Researcher: The target is FAD synthase from Bacillales: MNISKDNELALSSSVVSIGAFDGLHKGHQTLIRQMAKRARELGVPSVVYTFDPPPRAYFQNQRVLTTVQEKLTLIERLNVDYTVIANFNEHYASRPPADFITELRLLGAREIWVGSDFRFGKGKEGCVDFLSRHFHVNIHPFVTCDQGERISSTRIRKLLKNNDWLKVHQLLGRQSLETIDA

The starting minibinder is: SAYLVDPRRLSPRELNLEGYRVLRDWAQGRTAEDEARLREVIAEQRRKVRAARRAAGGRSSPAVSHMADLADAFEAVLEGEPDEDHFWFPFSD

In silico complex, binder last:
């Protein structure tokens, strides 16, 4: 798997999944696997576009669930060809939305895959409408646990606060070996 | 005061960066000094937007529109609105 920073990778064609992917829980893994499968069907590279640190950790002092090293190892196991790690800081955050569109065009994005909770930018419909003006966007449905509740990084952080490690590992689909508090 | 640079001396890019830095500091400590600084940044952003629109006959470039949106976003968050409703960067769980 090839690893690049923001604005370093250029491809003629790809399928791209975008997200913070903090924790790489079962919902994240399902999204990325289906994106990678789609890329193989089209005969193009698969790309995961992610962030270090996660944007919420930068602004909201949220607990970070996974190291960047653990995240990369997990993404590699999902048969992804490329991972772009954007260095999230005030410089990245201050760029106009058009710069993100330009970057995704340089990646050759034919399809953009995001979770149903994916948000960026201002507006009534949020970022998905904005991205859809420029790309074919696939919105992946959320994934639920065995109890029918949505799997999310927010829920995992709450379970960690209560020391419910059995449930945490269930939602992650693995034993977590490295966790960094935010 | 931890803020020594007059926002009026900052370029448009530097002013937007200053806004994000101050917002992060304010979110950590919630001090009146950080709030006051962010309001100075917002005021200067709005002054630059008005000047640019006047020079362009009322039109806005993408950069001018972005600065206007950032000023509104910074103010909304100071007033208690969630940051993920206003900022242009990904939030996902």
């Amino acid at each position: 798997m090839n690893i690049s920073k923001d604005n370093e990778l250029a491809l003629s064609s790809s399928v791209v999944s975008i997200g913070a992917f903090d924790g790489l829980h079962k919902g994240h893994q399902t999204l990325i696997r289906q994106m990678a499968k789609r890329a193989r069907e089209l005969g193009v590279p698969s790309v995961v576009y992610t962030f270090d640190p996660p944007p919420r950790a930068y602004f909201q002092n949220q607990r970070v669930l996974t190291t960047v090293q653990e995240k990369l190892t997990l993404i590699e196991r999902l048969n992804v060809d490329y991972t772009v790690i954007a260095n999230f800081n005030e410089h990245y955050a201050s760029r106009p939305p058009a710069d993100f569109i330009t970057e995704l065009r340089l990646l050759g994005a034919r399809e953009i895959w995001v979770g149903s909770d994916f948000r960026f930018g201002k507006g009534k419909e949020g970022c998905v409408d904005f991205l859809s003006r420029h790309f074919h966007v696939n919105i992946h449905p959320f994934v639920t646990c065995d109890q029918g509740e949505r799997i999310s990084s927010t829920r995992i952080r709450k379970l960690l606060k209560n020391n419910d490690w059995l449930k945490v590992h269930q939602l992650l689909g693995r034993q977590s070996l490295e966790t960094i508090d935010a | 005061s931890a803020y020594l640079v007059d926002p009026r001396r900052l370029s448009p890019r530097e002013l937007n960066l200053e806004g994000y830095r101050v917002l992060r500091d304010w979110a950590q400590g919630r001090t009146a000094e950080d709030e006051a600084r962010l309001r100075e940044v917002i005021a200067e952003q709005r002054r630059k937007v008005r000047a640019a629109r006047r020079a362009a006959g009322g039109r806005s470039s993408p950069a001018v529109s972005h600065m206007a949106d950032l000023a509104d976003a910074f103010e909304a968050v100071l007033e208690g609105e969630p940051d993920e409703d206003h900022f242009w960067f990904p939030f996902s769980d």

Modeller: All structures and binding changes here are computed predictions, not measurements.

Researcher: Do the binder mutations L17R, E84M and F89I together damage the interface?

Modeller: Yes, predicted binding suffers. Neither the start nor this variant can be placed reliably on the target, so contacts cannot explain why. The start remains the current lead.

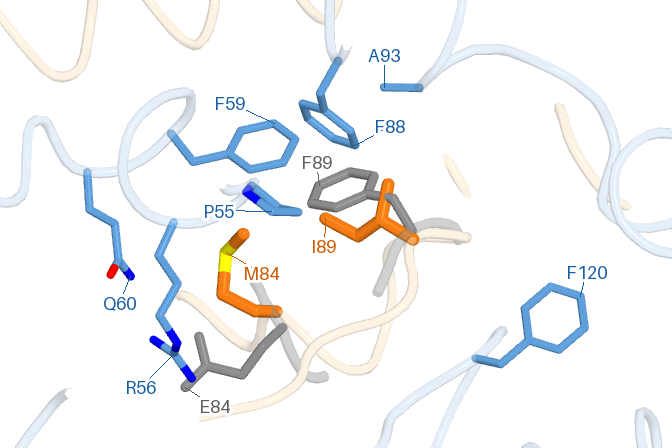
F89I and E84M near target Pro55, Arg56, Phe59 and Phe88, with old side chains gray, new ones orange and target residues blue. The close-ups each come from a single predicted structure, whose polar contacts are dashed; some don't hold up in repeat predictions, and the text doesn't count them.

Researcher: Is D93S expected to increase affinity?

Modeller: No, a decrease is expected. The binder's last residue loses its side-chain charge, but the binding mode is uncertain both before and after, leaving the cause open. Asp93 stays.

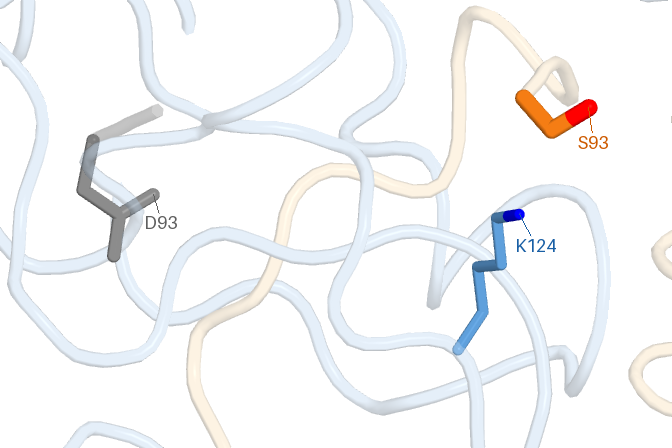
D93S near target Lys124, with the old binder laid onto the new pose.

Researcher: Does W88G represent an improvement?

Modeller: No, a predicted regression. It removes a large aromatic group from the binder's terminal loop, though neither version docks reliably enough to identify a lost contact. Trp88 stays.

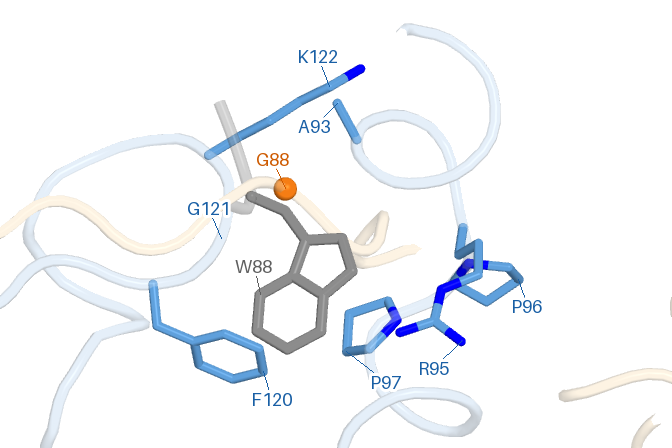
W88G near target Pro96, Pro97 and Phe120.

Researcher: Does Y20I, in the first helix, harm the interface?

Modeller: No, it is predicted to benefit binding greatly. The binder now takes a well-defined position, with Ile20 against target Phe59, Glu90, Ala93 and Ser94. A compact hydrophobic side chain probably fits this patch better than tyrosine's longer, hydroxyl-bearing ring. This variant becomes the current lead.

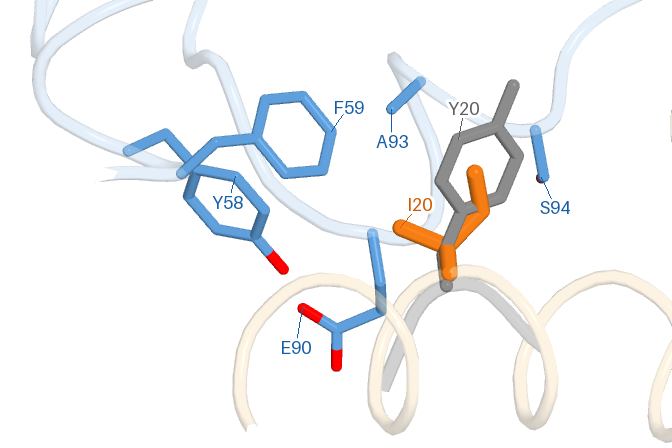
Y20I among target Tyr58, Phe59, Glu90, Ala93 and Ser94.

Researcher: Should adding R21G, D69E and F91L raise affinity?

Modeller: No, a large decrease is expected. In the current lead, Arg21 and Asp69, on the first and third helices, form salt bridges with target Glu90 and Lys122, respectively. Loop residue Phe91 rests on target Arg56 and shares a backbone hydrogen bond with target Arg119. The variant has no dependable placement and is dropped. Glycine may destabilize the helix, but no single mutation can be blamed.

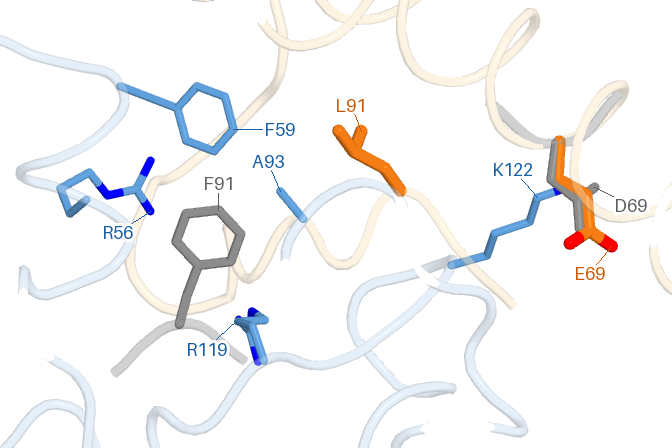
F91L and D69E laid onto the earlier pose, near target Arg56, Arg119 and Lys122.

Researcher: Is the loop mutation F87L an improvement?

Modeller: No, modelled binding worsens. Phe87 makes a backbone hydrogen bond with target Gly121, whereas Leu87 leans on target Phe59. Binder Pro90 gains contact with target Phe100, but binder Asp83 loses its salt bridge to target Arg56. The new packing apparently does not repay the polar losses, and the current lead stands.

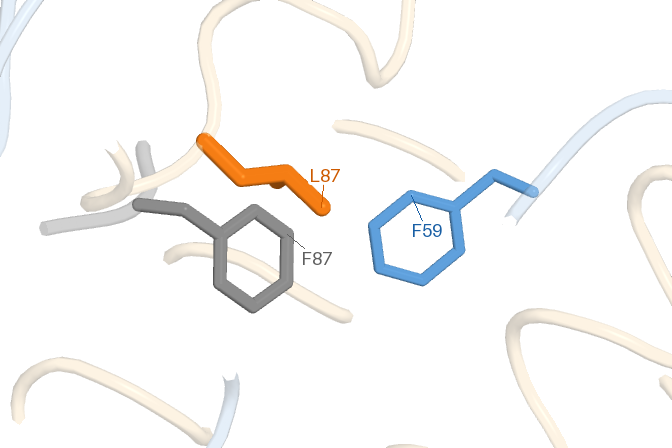
F87L beside target Phe59.

Researcher: Does D85A damage the interface?

Modeller: Yes, binding is predicted to suffer. Asp85 shares a backbone hydrogen bond with target Gly123, while alanine has no lasting contact. Binder Pro90 reaches target Phe100, but binder Asp83, Glu84 and Trp88 lose contacts with target Arg56, Arg119 and Phe120, respectively. Alanine has the same backbone groups, so the aspartate side chain probably helps position the loop. It stays.

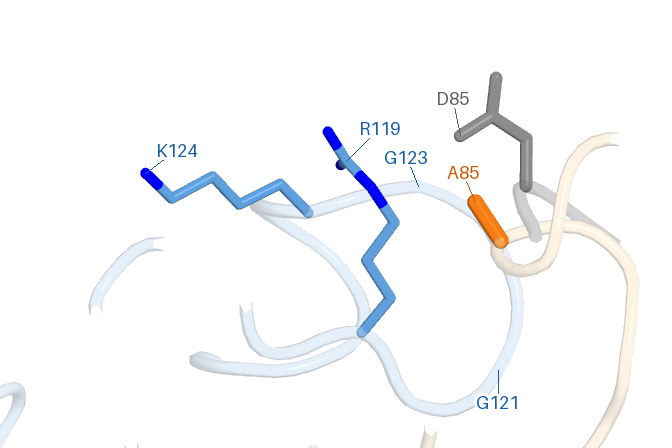
D85A near target Arg119, Gly121 and Gly123.

Researcher: With Ile20 present, is W88G expected to increase affinity?

Modeller: No, a large decrease is expected. Trp88 lies against target Pro97 and Phe120, and with glycine the binder's placement becomes uncertain. Losing the broad ring and loosening the loop could both contribute. Trp88 is retained.

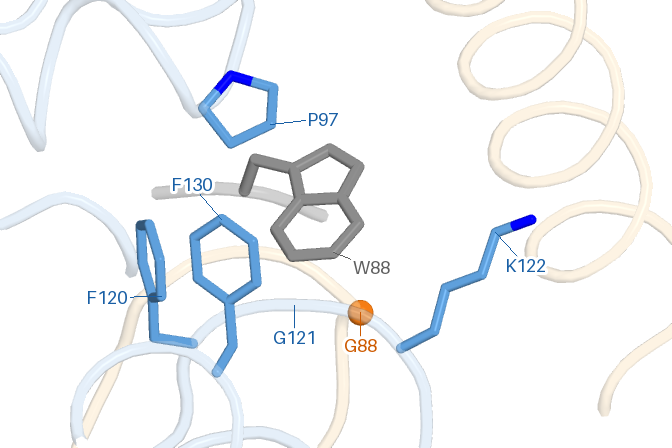
W88G laid onto the earlier pose, near target Pro97, Phe120 and Phe130.

Researcher: Does F89V improve binding?

Modeller: No, it is a large predicted regression. Phe89 sits in a hydrophobic patch formed by target Pro55, Phe59, Phe88 and Ala93, and the valine variant has no reliable binding mode. Valine alone probably covers too little of that patch. The current lead is unchanged.

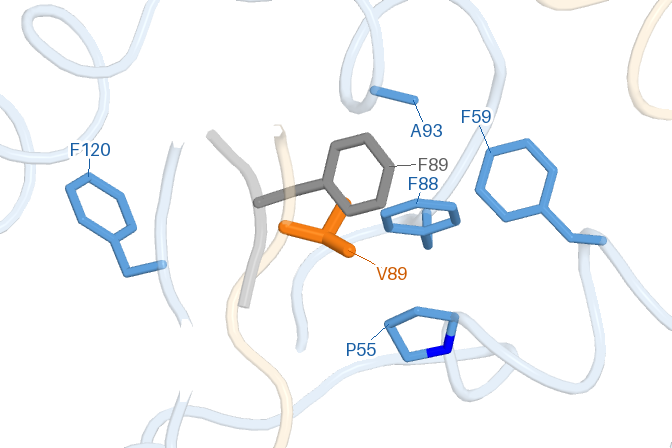
F89V among target Pro55, Phe59, Phe88 and Ala93.

Researcher: Does S92Y hurt the interface?

Modeller: Yes, predicted binding weakens. Ser92 hydrogen-bonds to the backbone of target Ala20, while tyrosine only grazes target Ala20, Arg56, Asp117 and Arg119. Binder Glu84 also leaves target Arg119, and binder Asp85 loses its bond to target Gly123. The site seems suited to a short polar side chain, so serine stays.

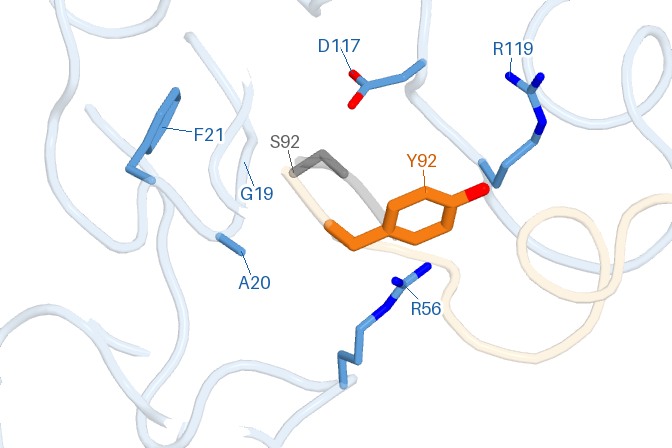
S92Y near target Ala20, Arg56, Asp117 and Arg119.

Researcher: Would D93T increase affinity?

Modeller: No, a large decrease is expected. Binder Asp93 hydrogen-bonds with target His25, His28, Asp117, Ser153 and Thr154, and forms a salt bridge with target Arg157. Threonine holds no steady contact, the binder shifts, and its Asp83 and Glu84 lose their salt bridges to target Arg56. Aspartate stays, since a neutral, branched residue seems unable to anchor the chain's end here.

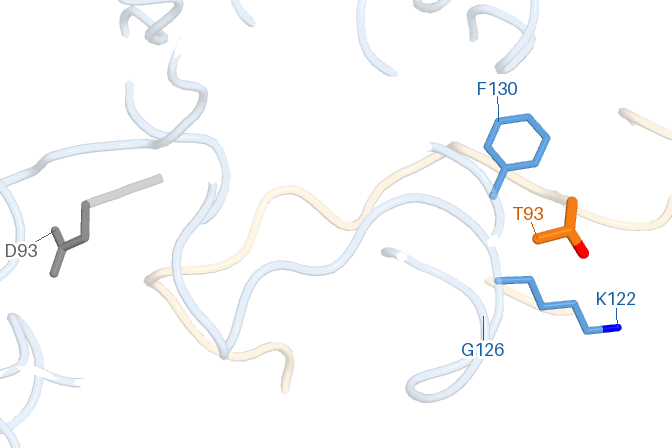
D93T with the old binder laid onto the new pose, near target Lys122, Gly126 and Phe130.

Researcher: Does L17V represent an improvement?

Modeller: Yes, a predicted improvement. At this first-helix position, leucine and valine both touch target Glu90 and His91, so the contacts do not explain the gain. The current lead now carries L17V and Y20I.

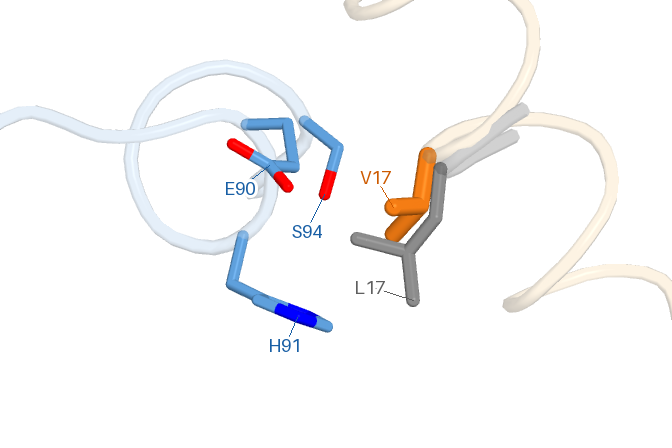
L17V beside target Glu90, His91 and Ser94.

Researcher: On that background, does F89V damage the interface?

Modeller: Yes, modelled binding suffers greatly. Valine keeps target Pro55 and Phe88 but gives up Phe59 and Ala93. Binder Leu23 also loses target Phe59, and binder Ser92 and Asp93 lose contacts with target Ala20 and Ser152, respectively. New contacts from binder Phe91 to target Arg119 and binder Asp93 to target Arg56 apparently cannot offset an underfilled patch. The current lead stands.

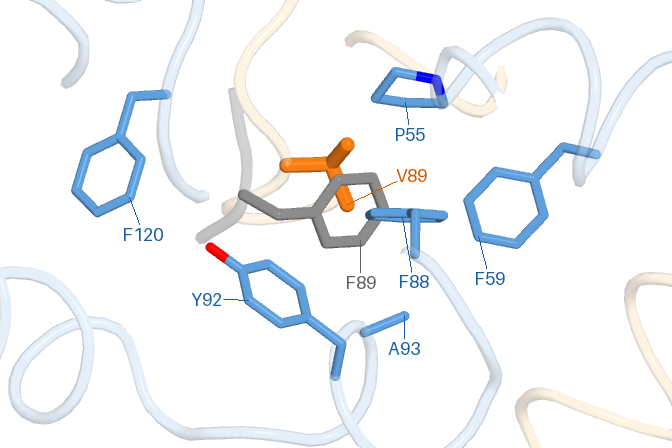
F89V near target Pro55, Phe59, Phe88, Tyr92 and Ala93.

Researcher: Are D83P, F87L and F89V together expected to increase affinity?

Modeller: Yes, an increase is expected. Val89 contacts target Pro55, Phe88 and Ala93 but not Phe59. Leu87 now covers that Phe59 while keeping the backbone bond to target Gly121. Pro83 gives up the salt bridge to target Arg56 and merely brushes target Gln60, but binder Asp93 pairs with that arginine instead.

F87L and F89V each lower predicted binding in separate trials, so they may be complementary, with leucine covering surface that valine vacates. Proline may also stiffen the loop, and its share cannot be separated. All three enter the current lead.

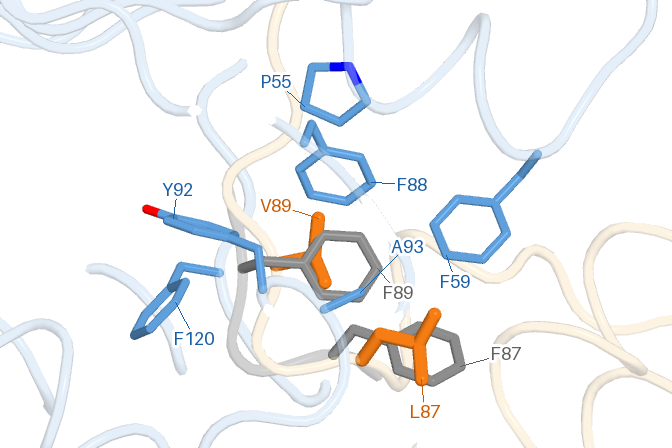
F89V and F87L among target Pro55, Phe59, Phe88 and Ala93.

Researcher: Does adding R21N, H86Q and V89L improve binding?

Modeller: No, it is a large predicted regression. Beforehand, Arg21 rests on target Glu90, His86 skims target Gly121 and Lys122, and Val89 occupies the hydrophobic patch. Afterwards, the binder cannot be placed with confidence. Leu89 might crowd binder Leu87, but any of the mutations could be responsible. None is kept.

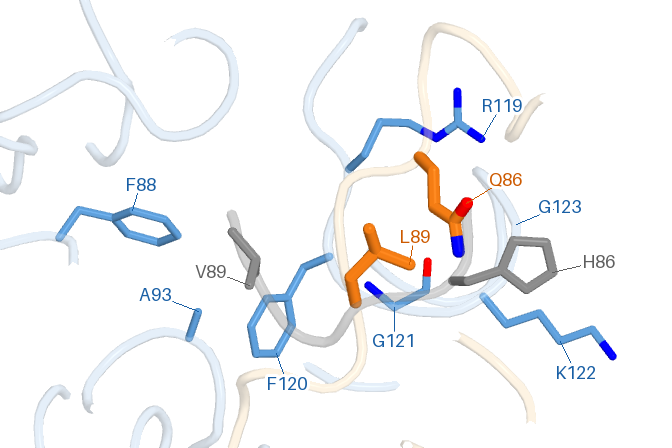
V89L and H86Q laid onto the earlier pose, near target Phe88, Ala93, Gly121 and Lys122.

Researcher: Which design is best overall?

Modeller: The one carrying L17V, Y20I, D83P, F87L and F89V. Its predicted binding is far better than the start's, and its interface is modelled with confidence.

Its sequence is: SAYLVDPRRLSPRELNVEGIRVLRDWAQGRTAEDEARLREVIAEQRRKVRAARRAAGGRSSPAVSHMADLADAFEAVLEGEPPEDHLWVPFSD

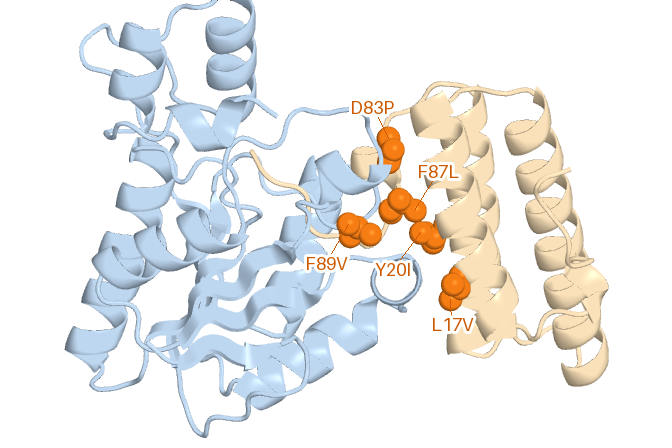
The final complex, with the target pale blue, the binder pale orange and side chains that differ from the start as orange spheres.

Researcher: What does this target want from a binder?

Modeller: The predictions favor compact hydrophobic residues on the binder's first helix: above all Ile20, against target Phe59 and Ala93, and also Val17, beside target Glu90 and His91.

The terminal loop carries much of the rest. The predictions favor a large aromatic at binder position 88, against target Pro97 and Phe120, and hydrophobic coverage of target Pro55, Phe59, Phe88 and Ala93. Binder Phe89 supplies that coverage, but Leu87 with Val89, alongside Pro83, fares better. For polar anchors, they favor Asp85 near target Arg119 and Gly123, a small Ser92 at target Ala20, and an acidic Asp93 reaching target Arg56 and Arg157.

They disfavor tyrosine at binder positions 20 and 92, glycine at 88, the neutral replacements tried for Asp85 and Asp93, and shrinking either Phe87 or Phe89 alone. Neighbouring residues that share a hydrophobic patch are best judged together.